We start with a nanobody of 118 residues, modelled against an immunity protein from Gammaproteobacteria.

Target sequence: MIDFKAMIEKERVYDVVSFFAGCTKGIGYPQLDNFFVRYRFNVVSNGELSKVFDEMLRDGVVNFGNKMLVIKGPNWKEPKFVTEKKYGIS

Starting design: QVQLVESGGGLVQPGGSLRLSCAASGFTLSDYYMTWVRQAPGKGPEWIAVIGEFTVLNRTDSTKGRFTISRDNAKNTLYLQMTSLKPEDTALYYCAKVNSATNDIDYRGPGTQVTVSS

Structure prediction before any mutation:
């Protein structure tokens, strides 16, 4: 079971977004937003999530799938904390 | 009762501008992700942009920098400001409410036709 609270609180916004975009089906933007609202609200309310996401789109790290879906972009790379299997990631 | 009503469409020359409006009733527009979608004959629906409480997502590359989604919470109204219009922008434009649980549209308006032609 992944410790999302610890992951979202401790890791860079960029790396958390990368993690979710890299999940098998990606993540809907409303669900991505809700993860940050729940565990790290200031990143949402101060515009940091929006700014980081826009940069990641521009840089090809993430991309849009259908509708609201966020998926890997061509320049996506696995975050280090995923490779290190932190927070209960297998 | 949820209702969305678009206005502001019409015939415009290439290079022109239009502002589309979407009046919402039966719900508070700022509580939801809202989108402008366009549908041209023979093409699938294109999500132009999405607006949420804290963010704007520009979905269609060909309209980025030319089309701007916004809202007026006091009027419960969504807007699409369109500039530098091109013939390929010709479509039915509608606003829609996104269901955050399904990530799909649950309500849309009837749409307003935009035709860009000489």
């Amino acid at each position: 079971m992944i410790d999302f609270k610890a992951m979202i609180e401790k890791e860079r916004v960029y790396d958390v977004v990368s993690f979710f975009a890299g999940c098998t089906k990606g993540i809907g933007y409303p669900q991505l937003d809700n993860f940050f609202v729940r565990y790290r609200f200031n990143v949402v309310s101060n515009g940091e999530l929006s700014k980081v996401f826009d940069e990641m789109l521009r840089d090809g790290v993430v991309n849009f799938g259908n509708k609201m879906l966020v998926i890997k972009g061509p320049n996506w790379k696995e975050p280090k904390f995923v490779t290190e299997k932190k927070y209960g990631i297998s | 009762q949820v209702q969305l009503v678009e206005s502001g469409g019409g015939l415009v020359q290439p290079g022109g501008s239009l502002r589309l409006s979407c009046a919402a009733s039966g719900f508070t527009l700022s509580d939801y992700y809202m989108t402008w979608v366009r549908q041209a004959p023979g093409k699938g629906p294109e999500w132009i942009a999405v607006i949420g409480e804290f963010t704007v997502l520009n979905r269609t590359d060909s309209t980025k920098g030319r089309f701007t989604i916004s809202r007026d919470n006091a009027k419960n109204t969504l807007y699409l400001q369109m500039t530098s219009l091109k013939p390929e922008d010709t479509a039915l434009y509608y606003c829609a409410k996104v269901n955050s649980a399904t990530n799909d549209i649950d309500y849309r308006g009837p749409g307003t036709q935009v035709t860009v032609s000489s």

Residues are numbered sequentially along each chain, not by an antibody scheme. The binder's CDR1 sets Y33 against target Y29, P30 and M68. In CDR2, F54 rests on target F41, V44 and S45, while T55, L57 and R59 cover a patch that includes target Y29, F53 and F64. CDR3 reaches target Q31, K67 and M68, and framework W47 also leans on the last two. Every structure and every effect on binding here comes from computation, with no experiment behind it. Each round changes the working design, the best one so far.

## Round 1: G52S

Can I order G52S without worrying about losing binding?

Prediction: No, binding likely drops. Neither glycine nor serine at this CDR2 position holds a steady contact with the target. Two hydrogen bonds disappear elsewhere, from binder T55 to target S50 and from binder N103 to target Q31, which suggests an indirect effect. We keep glycine.

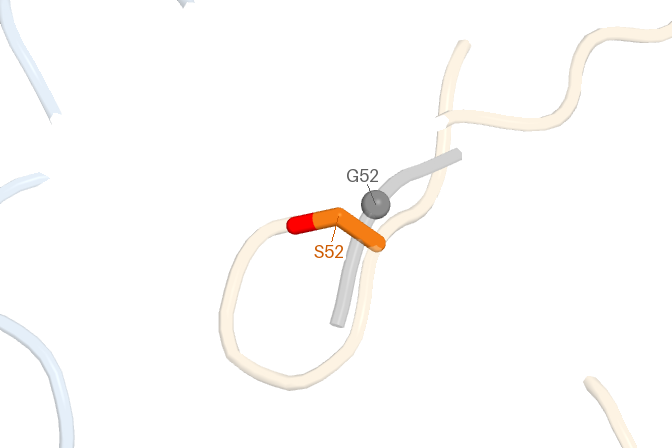
G52S, with the old side chain gray and the new one orange; target residues, blue in these close-ups, are too distant to appear here. In every panel, a dashed line is a polar contact in that particular model; the text follows the consensus of the predictions, so the two can differ.

## Round 2: D104Y

Does D104Y leave the binder's affinity intact?

Prediction: No, affinity drops sharply. In CDR3, D104 lies against target K67 and forms a salt bridge with it. With tyrosine, the complex cannot be placed reliably, so we have no new contacts to read. Losing the lysine's negative partner is a plausible cause, and D104 stays.

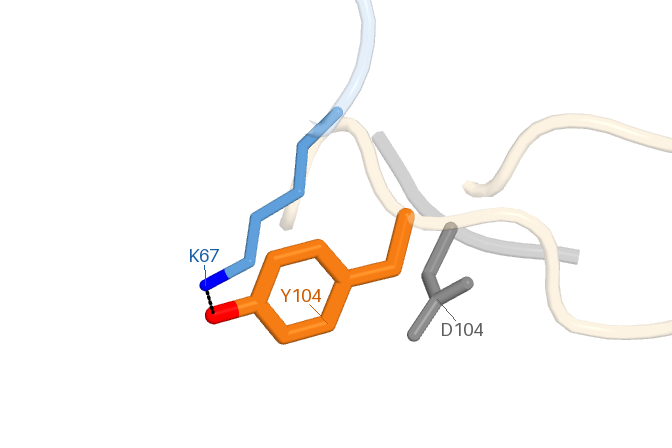
D104Y beside target K67.

## Round 3: Y33I

Is Y33I likely to strengthen binding?

Prediction: No, it probably weakens it greatly. Binder Y33 does two jobs, packing against target Y29, P30 and M68 and hydrogen bonding to target D33. Isoleucine has neither the broad ring nor the hydroxyl, which may be why the model finds no dependable arrangement. We keep tyrosine.

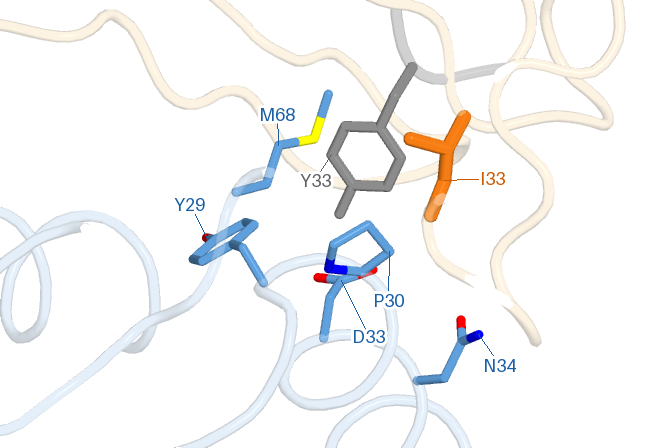
Y33I with target Y29, P30, D33, N34 and M68.

## Round 4: T55Y

Consider T55Y. Does it raise, lower or preserve binding?

Prediction: It lowers it. In CDR2, T55 touches target Y29 and hydrogen bonds to S50. Tyrosine spreads across target Y29, S50, F53 and D54, and bonds to D54 instead. The wider footprint does not explain the decline, but it warns us that more contact need not help. T55 remains.

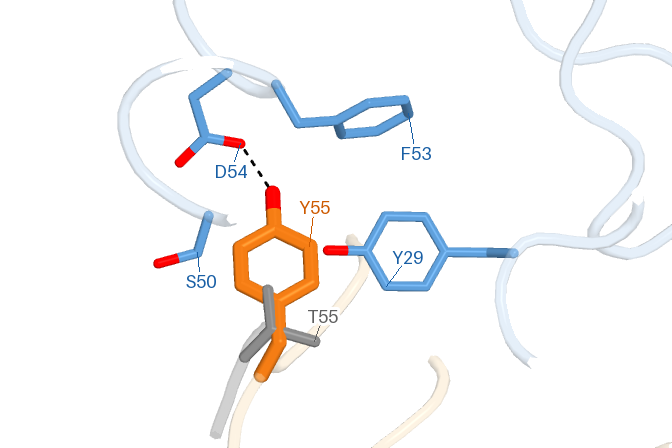
T55Y with target Y29, S50, F53 and D54.

## Round 5: N58L

Can I make N58L without giving up binding?

Prediction: No, binding likely falls. This CDR2 asparagine only grazes target F64, and leucine finds no lasting partner. Binder Y33 gains packing against target D33, but binder T55 loses its bond to S50, and binder L57 and D104 stop packing against target F64 and K67, respectively. The cost seems to be spread across the interface, and we retain N58.

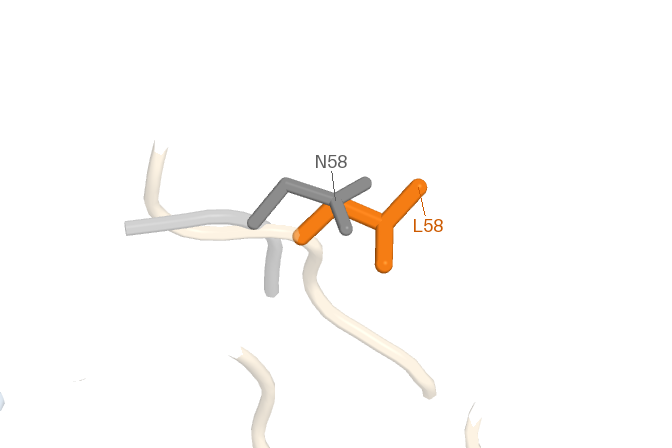
N58L, with no target residue near enough to draw.

## Round 6: E53L

Does affinity survive E53L intact?

Prediction: No, affinity drops. Neither side chain at this CDR2 position engages the target steadily. Yet binder T55 again loses its bond to target S50, and binder N103 comes away from target M68. Perhaps replacing a charged residue with a greasy one alters how the loop sits. E53 stays.

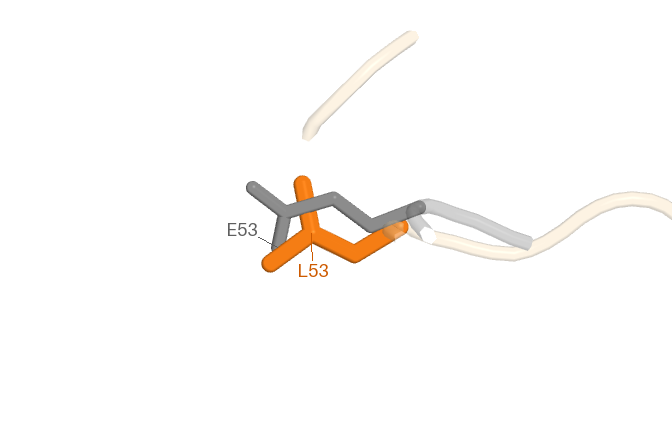
E53L, with no target residue within drawing range.

## Round 7: L57I

Is L57I in the binder likely to strengthen binding?

Prediction: No, it probably weakens it. Both isomers reach from CDR2 to target Y29, F53 and F64. However, the hydrogen bonds from binder T55 to target S50 and from binder R59 to the backbone of target G65 are lost. Isoleucine branches closer to the backbone and may nudge its neighbours. We keep leucine.

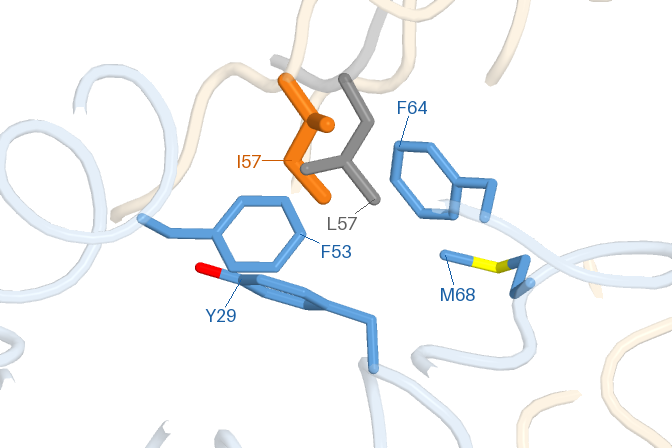
Binder L57I with target Y29, F53, F64 and M68.

## Round 8: N103S

Consider N103S. Does binding rise, fall or hold?

Prediction: It falls. In CDR3, N103 hydrogen bonds to target Q31 and rests on M68. Serine touches target K67 and M68 but lacks the Q31 bond, possibly because it is shorter. Binder R59 also loses its bond to the target G65 backbone. The working design is still the starting one.

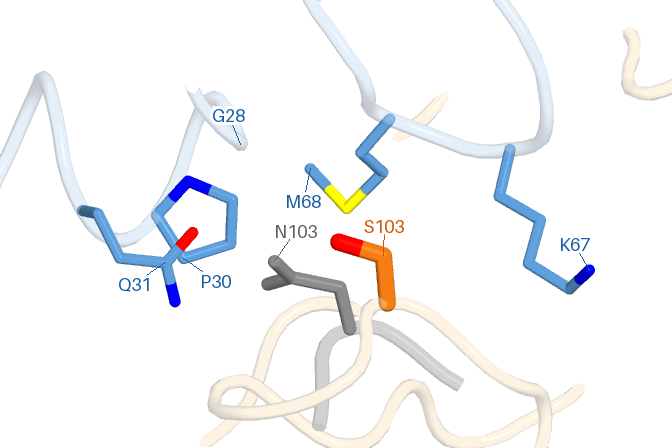
N103S with target G28, P30, Q31, K67 and M68.

## Round 9: S100V

Can I order S100V without worrying about losing binding?

Prediction: Yes, binding should improve. In CDR3, S100 makes a backbone hydrogen bond with target Q31, whereas valine packs against target P30 and Q31. A small nonpolar side chain plausibly suits the proline ring.

Binder Y33 also changes partners, leaving target Y29 and M68 to pack against D33 and N34 and bond to the N34 backbone. Binder F54 lets go of target V44. We carry S100V forward.

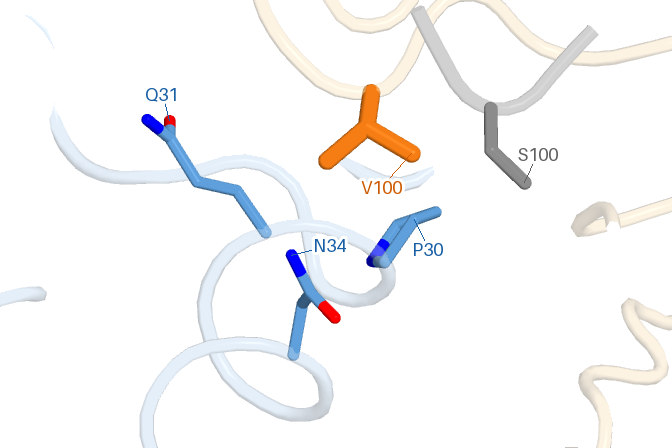
S100V with target P30, Q31 and N34.

## Round 10: N103D

Does N103D leave affinity intact?

Prediction: No, affinity drops steeply. In the new working design, binder N103 lies against target G28 and M68, and aspartate keeps only G28. Binder Y33 loses its bond to the target N34 backbone, while binder F54 and L57 lose target V37 and M68, respectively. Aspartate has nearly asparagine's shape, so we may suspect the added charge or the missing amide donor. N103 stays.

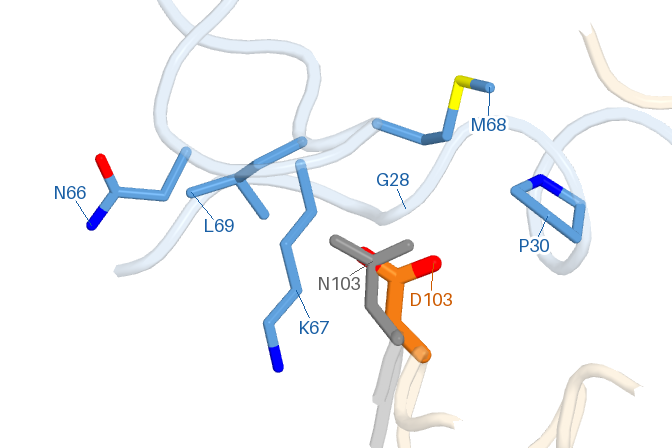
N103D with target G28, P30, N66, K67, M68 and L69.

## Round 11: N103E

Is N103E likely to strengthen binding?

Prediction: No, it probably weakens it greatly. Glutamate trades target G28 for K67, keeps M68, and hydrogen bonds to the backbone of M68 and L69. Binder F54 and T55 gain packing too. But binder Y33 loses its packing against target D33 and N34, along with its N34 backbone bond. Accommodating the longer, charged side chain may cost more than it brings, and we leave it out.

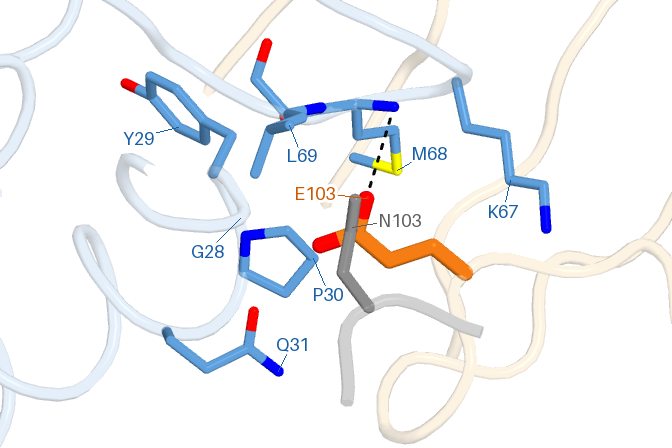
N103E with target residues including G28, K67, M68 and L69.

## Round 12: N103Y

Consider N103Y. Does it raise, lower or preserve binding?

Prediction: It lowers it by a wide margin. Tyrosine keeps target G28 and M68, adds P30 and K67, and bonds to Q31. Once more, binder Y33 gives up the D33 and N34 contacts it gained in round 9. Charge alone cannot explain this position, since neutral serine and tyrosine also fare worse. Asparagine's combination of size and polarity seems to matter, and we keep it.

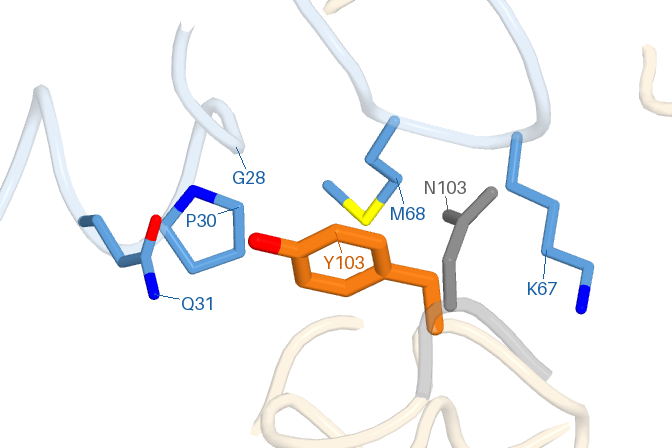
N103Y, with the old binder laid onto the new pose, beside target G28, P30, Q31, K67 and M68.

## Round 13: V100D

Can I make V100D without sacrificing binding?

Prediction: No, binding likely drops. Valine's packing against target P30 and Q31 gives way to a backbone hydrogen bond with Q31, as we saw with serine. Binder Y33 returns to target Y29 and M68 and loses its newer contacts at D33 and N34. This reversal supports the idea that nonpolar packing at position 100 helps seat the binder. V100 remains.

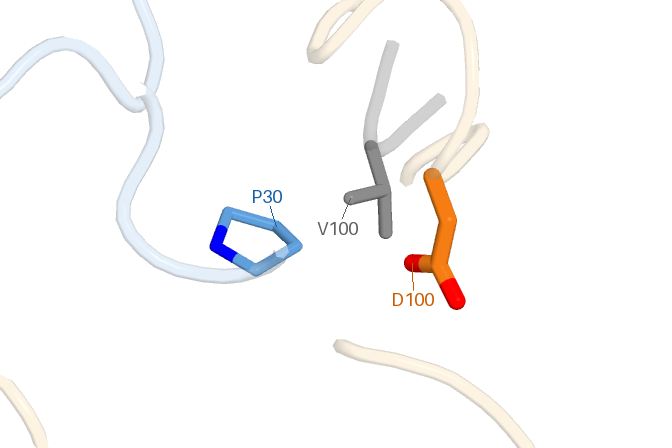
V100D beside target P30, with the old binder laid onto the new pose.

## Round 14: G52S

Does G52S leave the affinity of the present working design intact?

Prediction: Affinity actually increases. Glycine has no steady partner, and serine only brushes target D33. Elsewhere, binder D61 meets target L57, binder V100 reaches target N34, and binder N103 bonds to the target K67 backbone while leaving M68. Binder R59 loses its bonds to the backbone of target G65 and K67.

The same substitution fares worse in round 1, and the two backgrounds differ only by S100V. Its effect therefore depends on context, probably through how the whole binder settles. G52S joins the working design.

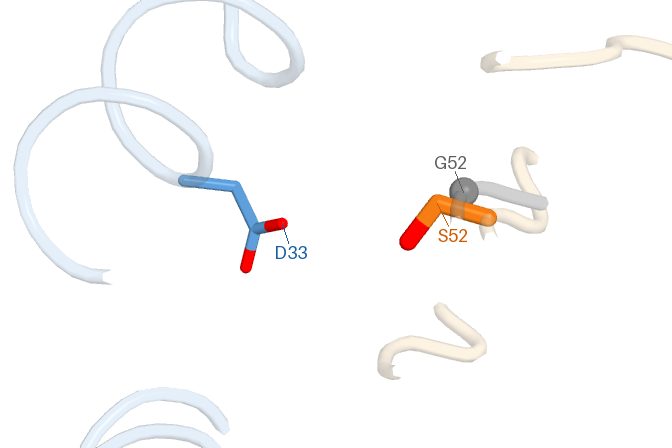
G52S beside target D33.

## Round 15: L57Y

Is L57Y in the binder likely to strengthen binding?

Prediction: Yes, likely. Leucine now sits against target Y29, F53, F64 and M68. Tyrosine keeps those partners and adds packing and a hydrogen bond with target D54, which binder T60 now touches too. A ring tipped with a hydroxyl appears to suit an aromatic patch with an acid at its edge, offering reach and polarity that leucine and isoleucine lack. We adopt L57Y.

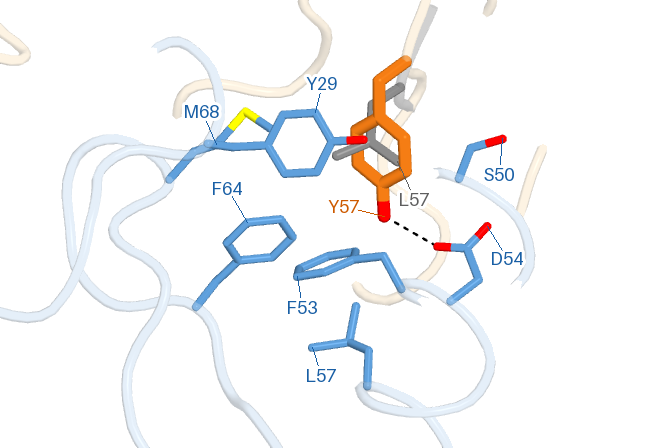
Binder L57Y with target residues including Y29, F53, D54, F64 and M68.

## Round 16: V56I

Consider V56I. Does binding rise, fall or hold?

Prediction: It holds about level. Neither valine nor isoleucine at this CDR2 position keeps in contact with the target, so the extra carbon apparently has little to act on. The working design retains V56.

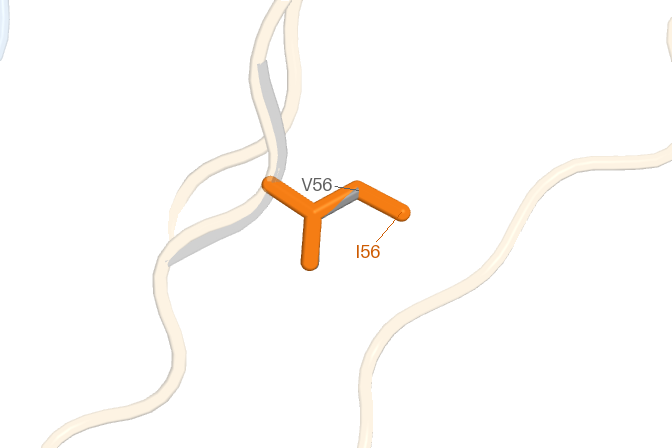
V56I, with no target residue close enough to show.

## The resulting design

The best design overall is G52S+L57Y+S100V. It is predicted to bind far better than the starting design, with a confidently modelled interface.

Final sequence: QVQLVESGGGLVQPGGSLRLSCAASGFTLSDYYMTWVRQAPGKGPEWIAVISEFTVYNRTDSTKGRFTISRDNAKNTLYLQMTSLKPEDTALYYCAKVNVATNDIDYRGPGTQVTVSS

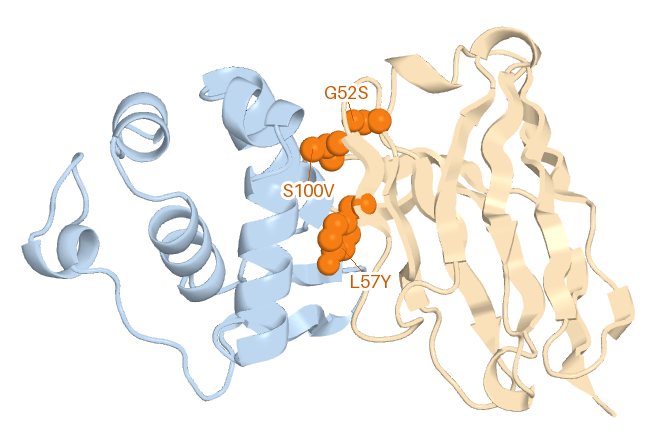
The whole final complex, with the target pale blue, the binder pale orange and the side chains changed by G52S+L57Y+S100V as orange spheres.

So what does this target want from a binder? Around target P30, D33 and N34, the predictions favor a tyrosine at binder position 33 that both packs and hydrogen bonds, together with a small nonpolar valine at 100. On the patch of target Y29, F53, F64 and M68, they favor tyrosine at binder position 57, which also bonds to target D54. Opposite target K67 they favor the negative charge of D104, and at 103 asparagine beats every replacement tried. Binder W47, V50 and F54 supply further hydrophobic packing, though no round tests them.

The predictions argue against isoleucine at binder position 33 or 57, tyrosine at 55, 103 or 104, acids at 100 or 103, and leucine at 53 or 58. They favor serine at 52 only once valine occupies 100, so judge each substitution in the design that will carry it, and look at what it disturbs as well as what it touches.